Reading heavy and light chain substitutions against a DUF5679 domain-containing protein

The target is a DUF5679 domain-containing protein, and its sequence here may be one domain of a longer chain: MNEPTPSGPAPTQPSPVMGYCVKCREKRTMKDAKEVTMPGKGGERRAMKGVCEKCGTGMYRILGKK
The starting design is an antibody Fv, with each chain numbered sequentially from its first residue: VH: QVQLQESGPGLVKPSETLSLTCTVSGGSSDGIIDYVGWIRQPPGKGLEWIGSIFGVGETYYNPSLKSRVTISVDTSKNQFSLKMNSMTAADTAVYYCARGRLPLVGGIIYLNGPQFDYWGQGTLVTVSS VL: QSALTQPPSVSGAPGQRVAISCTGSSANIGAGNDVHWYQQLPRTAPKLLIYGNNKRPSGVPDRFSGSQSGTSASLVITGLQPEDEADYFCQSEDSSNNPEVFGTGTKVTVL

This is the structural model for those sequences.
């Protein structure tokens, strides 16, 4: 399903996680992204877990807590 | 700075389960979650990667060992565990835990190409009937 | 391939150059995966010597250098010293499921 109304102010795309893939050595998007909650040293952390769209390398985009 | 220490029994009987722990102290001040690998070395032979765990539960295993290996973490103690079932004489080896350095780029941690930059001193496990 | 292939031994006199090959396949080194190298002195744990094909951690002398081409990598030691007598292992990633593979190991003997 496409976004309901992309006219001007509409959200761009379904939260693509952009980043430099260290294996491809290029800017890539995260495929199969899923939000997860992870314990960390300073408490719980939210993250987007997925894989590089090209090479399949695992990725975690850290959200919220730093 | 980062220190790893293996602990567990040095002698295991055939068919029994090996249970080792690795305590990690120090670590990254920037909040990077530890990637810990288990590597073994039979006497006089080379290094074999057993498996790894990232943070609190994502595990990766050597396919040839996967059916009998479990790696886990107790985050309250920062302790990483290796269990290996059905031990045989061929499993006699020095067992190491090691910290793998993972890239953090633009707020993303990548699970590839770990550099094992800190190693424990290793523990000899002998499987003897 | 369950391991990267290295020669079992190489030797050289003090001051000389030795090279250690690390032969992989299109599934590991040939897929663009980096190669790391470890030095293991007798009765000690391995120590990271080269990472990312050719980079040296702090404290590693510049007489150690690494390179990668095609499906193979190489560690070169110039100005060989007696303390370089050790086992050397390469490491890379194999297949899409991130299995880490080590080389078969090379014993360097200083004559």
Every structure and every outcome below is computed; no experiment stands behind any of them.

1. What happens when light N33, in CDR-L1, becomes arginine (N33R)? Predicted affinity stays about level, so the starting design remains the template. Light N33 hydrogen-bonds to the target's K23. Light R33 instead lies against K23, bringing one positive charge close to another. The new packing may offset that repulsion, which would fit a result that moves neither way.

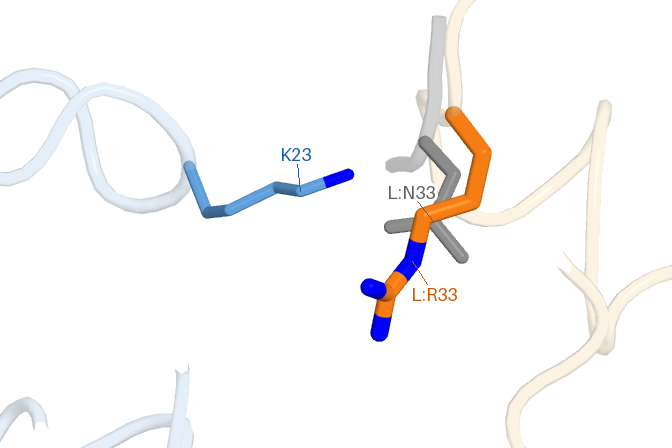
Light N33R beside target K23, with the old side chain in gray, the new one in orange and the target in blue. Only one of the repeated predictions is pictured each time, with dashes for its possible hydrogen bonds; the text follows the consensus of the predictions, so the two can differ.

2. Can a longer, polar side chain at heavy position 27, in CDR-H1, find something to hold (G27Q)? Predicted affinity is essentially unchanged, and the template keeps its glycine. Heavy G27 has no lasting contact with the target, and heavy Q27 only grazes the target's K41. So slight a touch probably adds little.

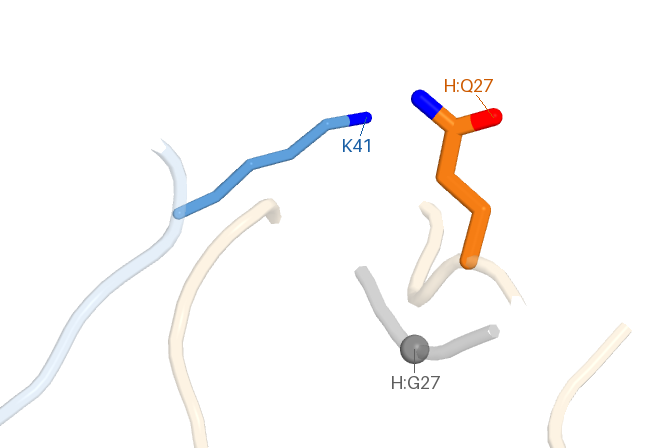
Heavy G27Q near target K41, with the old binder laid onto the new pose.

3. How does the interface respond to three substitutions at once: heavy G107I and N112M in CDR-H3, with light N33Y in CDR-L1? Predicted affinity falls sharply, and none of the three is kept. In the template, heavy G107 shares a backbone-to-backbone hydrogen bond with the target's I62, heavy N112 lies against T57, and light N33 hydrogen-bonds to K23. The model finds no reliable placement for the variant, so these contacts can't be traced. All three side chains are bulkier than those they replace, but the blame can't be divided among them.

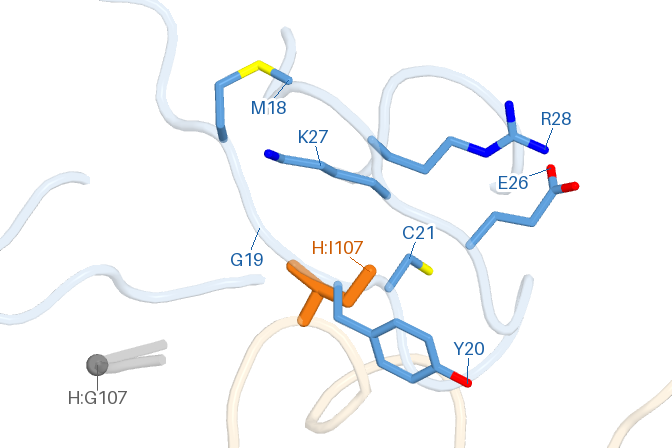
Heavy G107I, with the variant laid onto the earlier design's pose, near target M18, G19, Y20, C21, E26, K27 and R28.

4. Does it matter if light D34, in CDR-L1, gives up its negative charge for a neutral amide (D34Q)? Predicted affinity barely moves, and the template stands. Neither the aspartate nor the glutamine makes a lasting contact with the target, so this position probably has little direct say in binding.

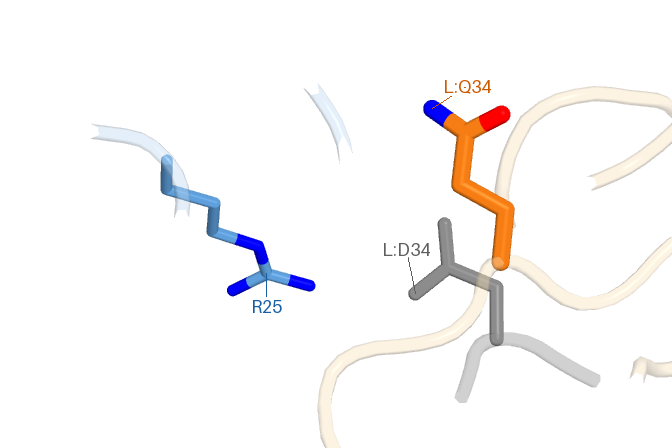
Light D34Q, with target R25 drawn nearby.

5. What is lost when heavy N112, in CDR-H3, is cut back to glycine (N112G)? Predicted affinity falls, and the asparagine stays in the template. Heavy N112 lies against the target's T57. Glycine has no side chain to do the same, which may contribute to the fall, but the variant's pose is too uncertain to confirm it.

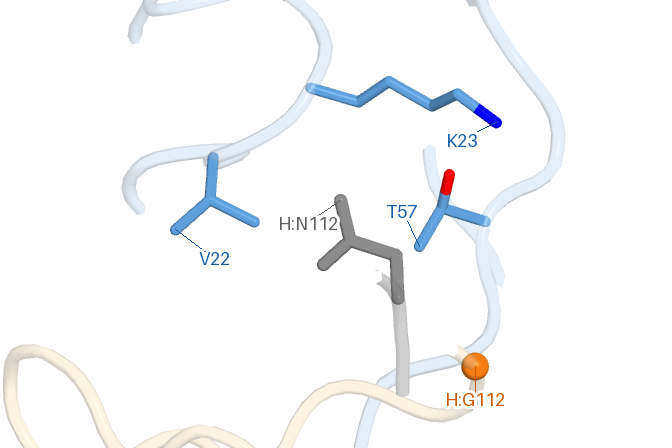
Heavy N112G near target V22, K23 and T57.

6. Can the heavy chain absorb F54T in CDR-H2 together with G107I and L111F in CDR-H3? Predicted affinity drops steeply, and the template is untouched. There, heavy F54 rests against the target's Y60, heavy G107 pairs backbone to backbone with I62, and heavy L111 does likewise with G58 while also covering G58 and Y60. The variant has no dependable pose. Threonine offers less surface than phenylalanine, but nothing here separates its effect from the other two.

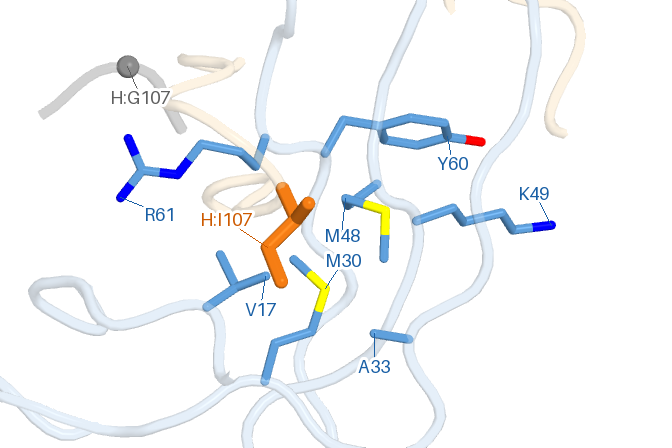
Heavy G107I, with the variant laid onto the earlier design's pose, near target V17, M30, A33, M48, K49, Y60 and R61.

7. What if the middle of CDR-H3 turns more polar, through heavy I108T, Y110H and L111N? Predicted affinity falls, and all three substitutions are dropped. In the template, heavy I108 nestles against the target's G19, M59 and R61. Heavy Y110 covers Y20, C21, V22 and M59 and hydrogen-bonds to the backbone of Y20, while heavy L111 covers G58 and Y60. The variant's placement is unreliable. Lost greasy surface is a plausible cause, though the contacts can't show which substitution matters most.

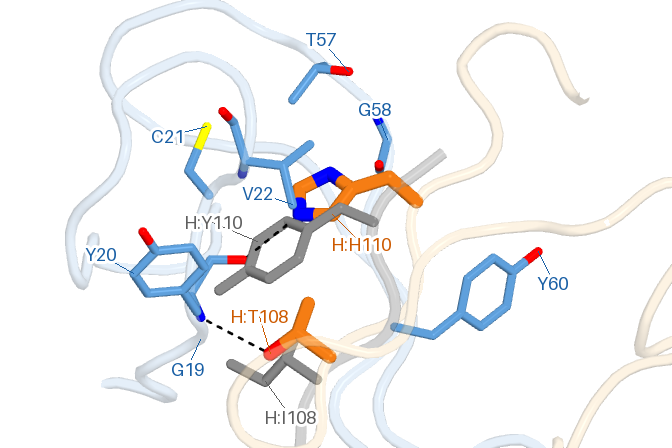
Heavy Y110H and I108T near target G19, Y20, C21, V22, T57, G58 and Y60.

8. Would proline serve as well as isoleucine at heavy position 33, in CDR-H1 (I33P)? Predicted affinity rises, and heavy P33 is carried into a new template. Both side chains lie against the target's M38, so that contact doesn't explain the gain. Elsewhere, heavy V56 now also reaches M38, and heavy T75, in the framework, reaches P39. These additions may help.

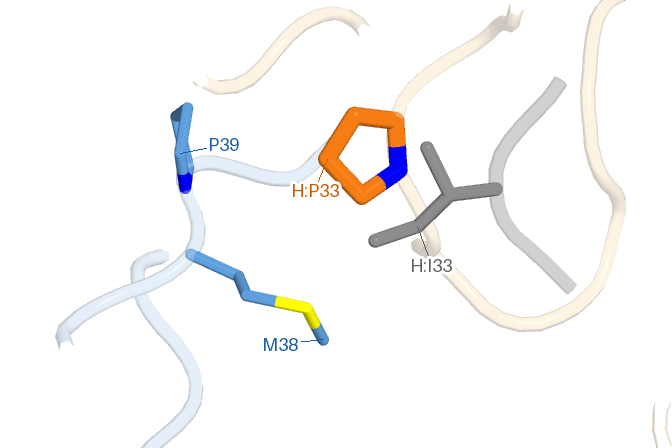
Heavy I33P beside target M38 and P39.

9. On the template with heavy P33, does trimming light A31, in CDR-L1, to glycine change anything (A31G)? Predicted affinity holds steady, and the alanine stays. Either residue merely brushes the target's K23. The variant also loses the contact between heavy T75 and P39 at no visible cost, which suggests that contact isn't decisive.

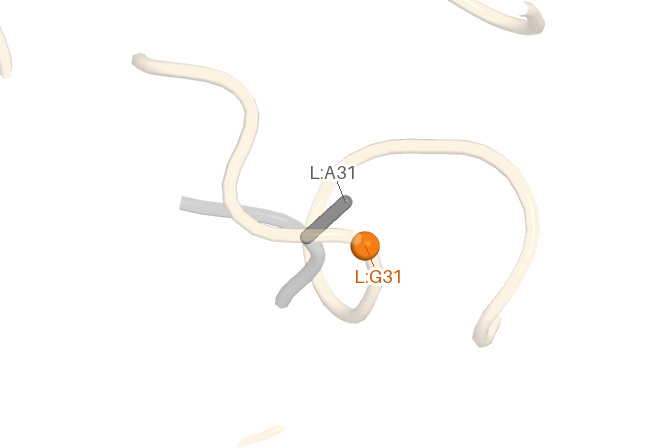
Light A31G, with no target residue close enough to be drawn.

10. Does a large, positively charged side chain at heavy position 106, in CDR-H3, earn its place (G106R)? Predicted affinity is about the same, so the template keeps glycine. Heavy G106 has no lasting contact in this template, whereas heavy R106 lies against the target's Y20. Meanwhile heavy Y110 loses its contact with C21. One contact gained and one lost may roughly cancel.

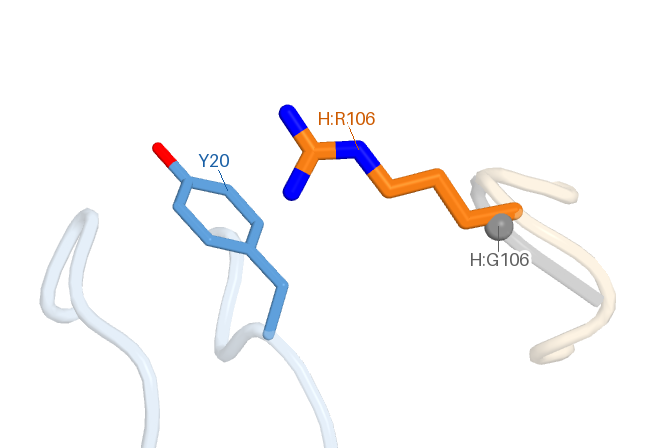
Heavy G106R beside target Y20.

11. Heavy N112G lowered predicted affinity on the starting design; does it do so again beside heavy P33? This time predicted affinity is level, and asparagine again stays. The contact with the target's T57 shrinks to a light touch, and heavy T75 lets go of P39. Since neither loss registers here, the T57 contact alone probably doesn't account for the earlier fall.

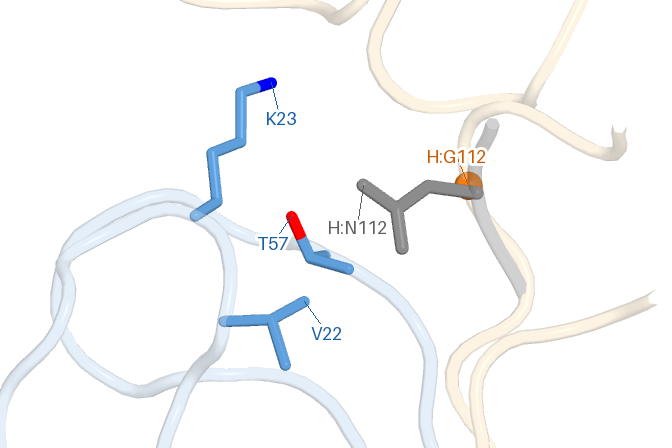
Heavy N112G, on the template with heavy P33, near target V22, K23 and T57.

12. What do heavy I108T and N112Y, both in CDR-H3, do in company with light A31G? Predicted affinity climbs sharply, and all three enter the template. Heavy T108 keeps the target's M59 and R61 but loses G19. Heavy Y112 moves from T57 to V22 and K23, where its large aromatic ring may offer more surface than asparagine did. The backbone of light G31 now hydrogen-bonds to K23. Light A31G alone changed nothing on this same template, so it is unlikely to explain the gain by itself; the rest can't be apportioned.

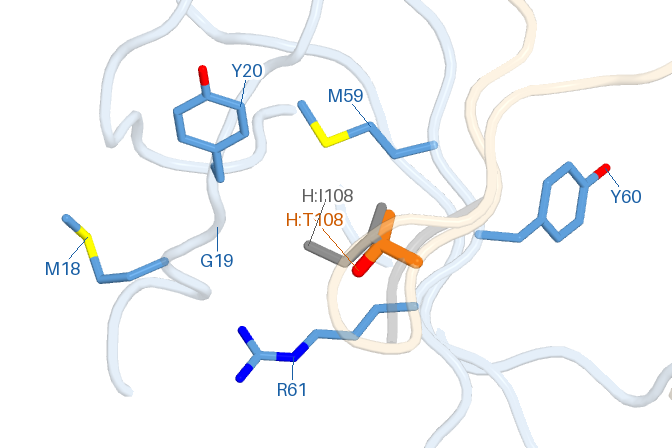
Heavy I108T near target M18, G19, Y20, M59, Y60 and R61.

13. Can heavy L111, in CDR-H3, be swapped for a small polar residue (L111S)? Predicted affinity falls sharply, and leucine remains. Heavy L111 covers the target's G58 and Y60 and shares a backbone-to-backbone hydrogen bond with G58. With serine, no trustworthy pose emerges. This is a single substitution, so the fall belongs to it, probably because serine can't replace leucine's greasy bulk.

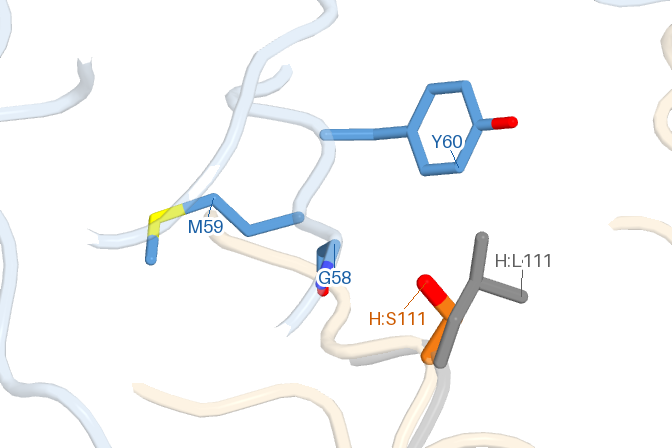
Heavy L111S near target G58, M59 and Y60.

14. Could heavy Y110, in CDR-H3, do better as a much smaller polar residue (Y110N)? Predicted affinity rises, and heavy N110 joins the template. The tyrosine lies against the target's Y20, C21, V22, T57 and M59, with a hydrogen bond to the backbone of Y20. The asparagine keeps only V22 as a packing partner, but hydrogen-bonds to the backbone of both Y20 and V22. Around it, heavy P103 gains V22, V105 gains Y20, and T108 trades R61 for G19. The extra hydrogen bond may outweigh the lost ring.

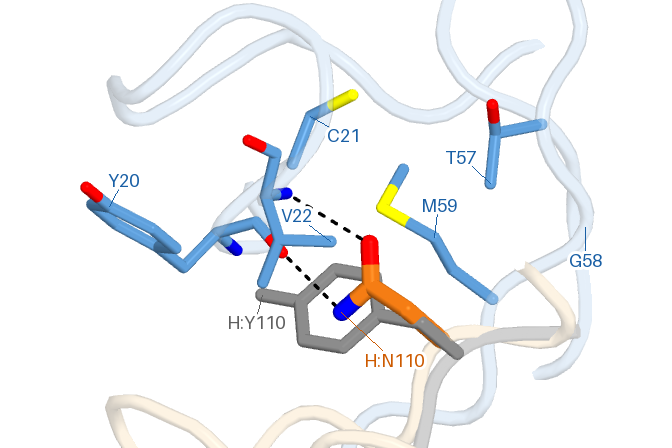
Heavy Y110N near target Y20, C21, V22, T57, G58 and M59.

15. How does the new template take heavy G31W in CDR-H1, heavy N110K in CDR-H3 and light N33Y in CDR-L1 together? Predicted affinity falls steeply, and none is adopted. Beforehand, heavy G31 only skims the target's G40, K41 and R45, heavy N110 hydrogen-bonds to the backbone of Y20 and V22, and light N33 hydrogen-bonds to K23. The variant has no credible placement, so the contacts don't reveal which substitution does the harm.

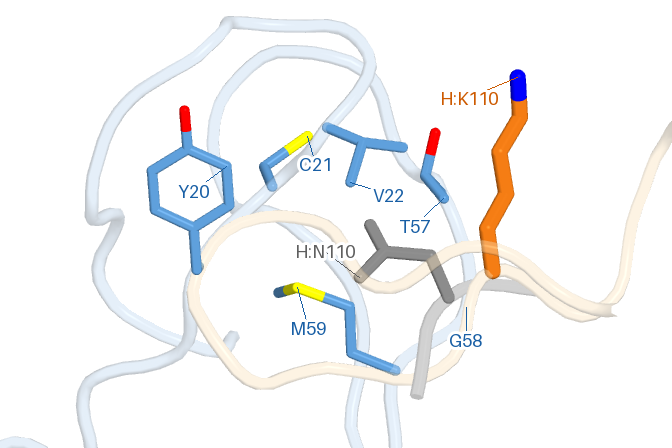
Heavy N110K, with the variant laid onto the earlier design's pose, near target Y20, C21, V22, T57, G58 and M59.

16. Is it the size of heavy N110 that counts, or its polarity (N110V)? With greasy valine, predicted affinity falls sharply, and asparagine stays. Heavy V110 still lies against the target's V22 and adds T57, but the hydrogen bonds to the backbone of Y20 and V22 are gone. Heavy T108 also loses Y20, and heavy I109 loses M38 and Y60. Polarity seems to be what valine lacks.

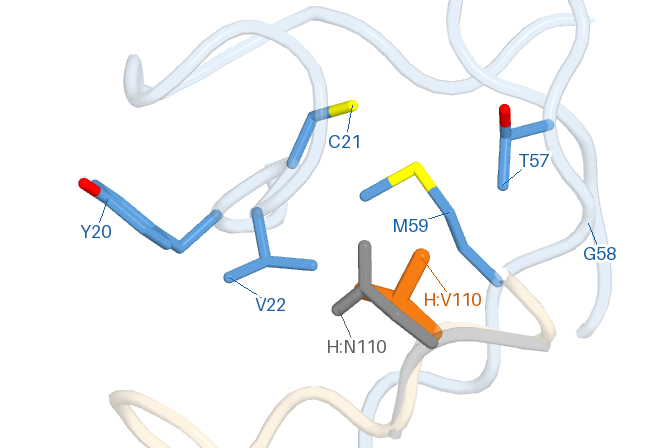
Heavy N110V near target Y20, C21, V22, T57, G58 and M59.

17. Can proline stand in for the aromatic ring at heavy position 112, in CDR-H3 (Y112P)? Predicted affinity falls, and tyrosine is retained. Heavy Y112 rests against the target's V22 and K23; heavy P112 only skims T57 and G58. Heavy P103 also loses V22, and heavy I109 loses M38. Proline's smaller, ringless-in-aromatic-terms side chain probably can't cover the same surface.

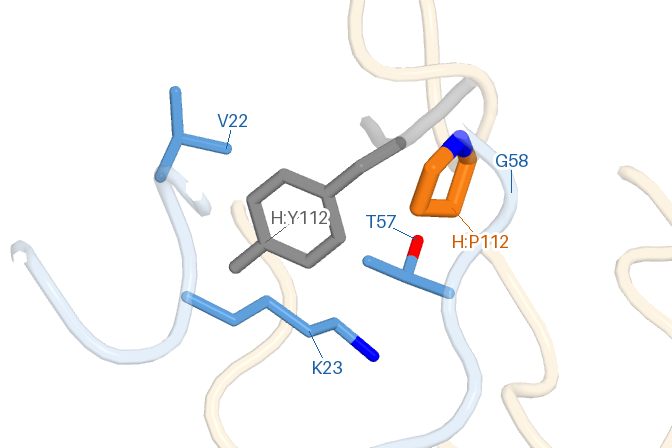
Heavy Y112P near target V22, K23, T57 and G58.

The best design overall is the last template, carrying heavy I33P, I108T, Y110N and N112Y with light A31G. Its predicted affinity is far above that of the starting design: VH: QVQLQESGPGLVKPSETLSLTCTVSGGSSDGIPDYVGWIRQPPGKGLEWIGSIFGVGETYYNPSLKSRVTISVDTSKNQFSLKMNSMTAADTAVYYCARGRLPLVGGTINLYGPQFDYWGQGTLVTVSS VL: QSALTQPPSVSGAPGQRVAISCTGSSANIGGGNDVHWYQQLPRTAPKLLIYGNNKRPSGVPDRFSGSQSGTSASLVITGLQPEDEADYFCQSEDSSNNPEVFGTGTKVTVL

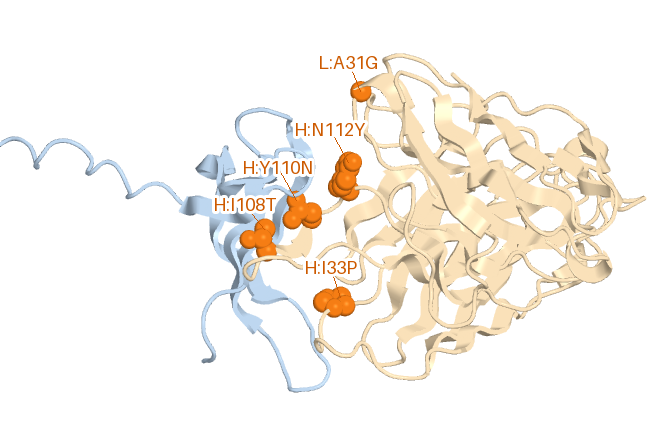
The whole final complex, with the target in pale blue, the binder in pale orange and the side chains that differ from the start as orange spheres.

What does this target want from a binder? The predictions favor a CDR-H3 that runs backbone hydrogen bonds along the target's G58, Y60 and I62, through heavy L111, I109 and G107. Leucine at 111 should stay: serine alone is costly, and phenylalanine and asparagine appear only in losing combinations. Glycine at 107 looks prudent, though isoleucine was never tried there alone.

At heavy 110, the predictions favor a compact polar side chain that hydrogen-bonds to the backbone of Y20 and V22. Tyrosine serves less well and valine poorly. At heavy 112, an aromatic ring over V22 and K23 looks best; proline is worse, while glycine's cost against asparagine depends on the template. Threonine at 108 belongs to the best design, but its own share is unknown.

Proline at heavy 33 is favored over isoleucine beside M38. Heavy E58, whose negative charge pairs with K49, suits a target rich in lysine and arginine, though no variant tests it. On the light chain, position 33 accepts asparagine or arginine near K23; tyrosine there appears only in losing combinations. Above all, avoid trading away greasy cover at 111 or hydrogen bonding at 110.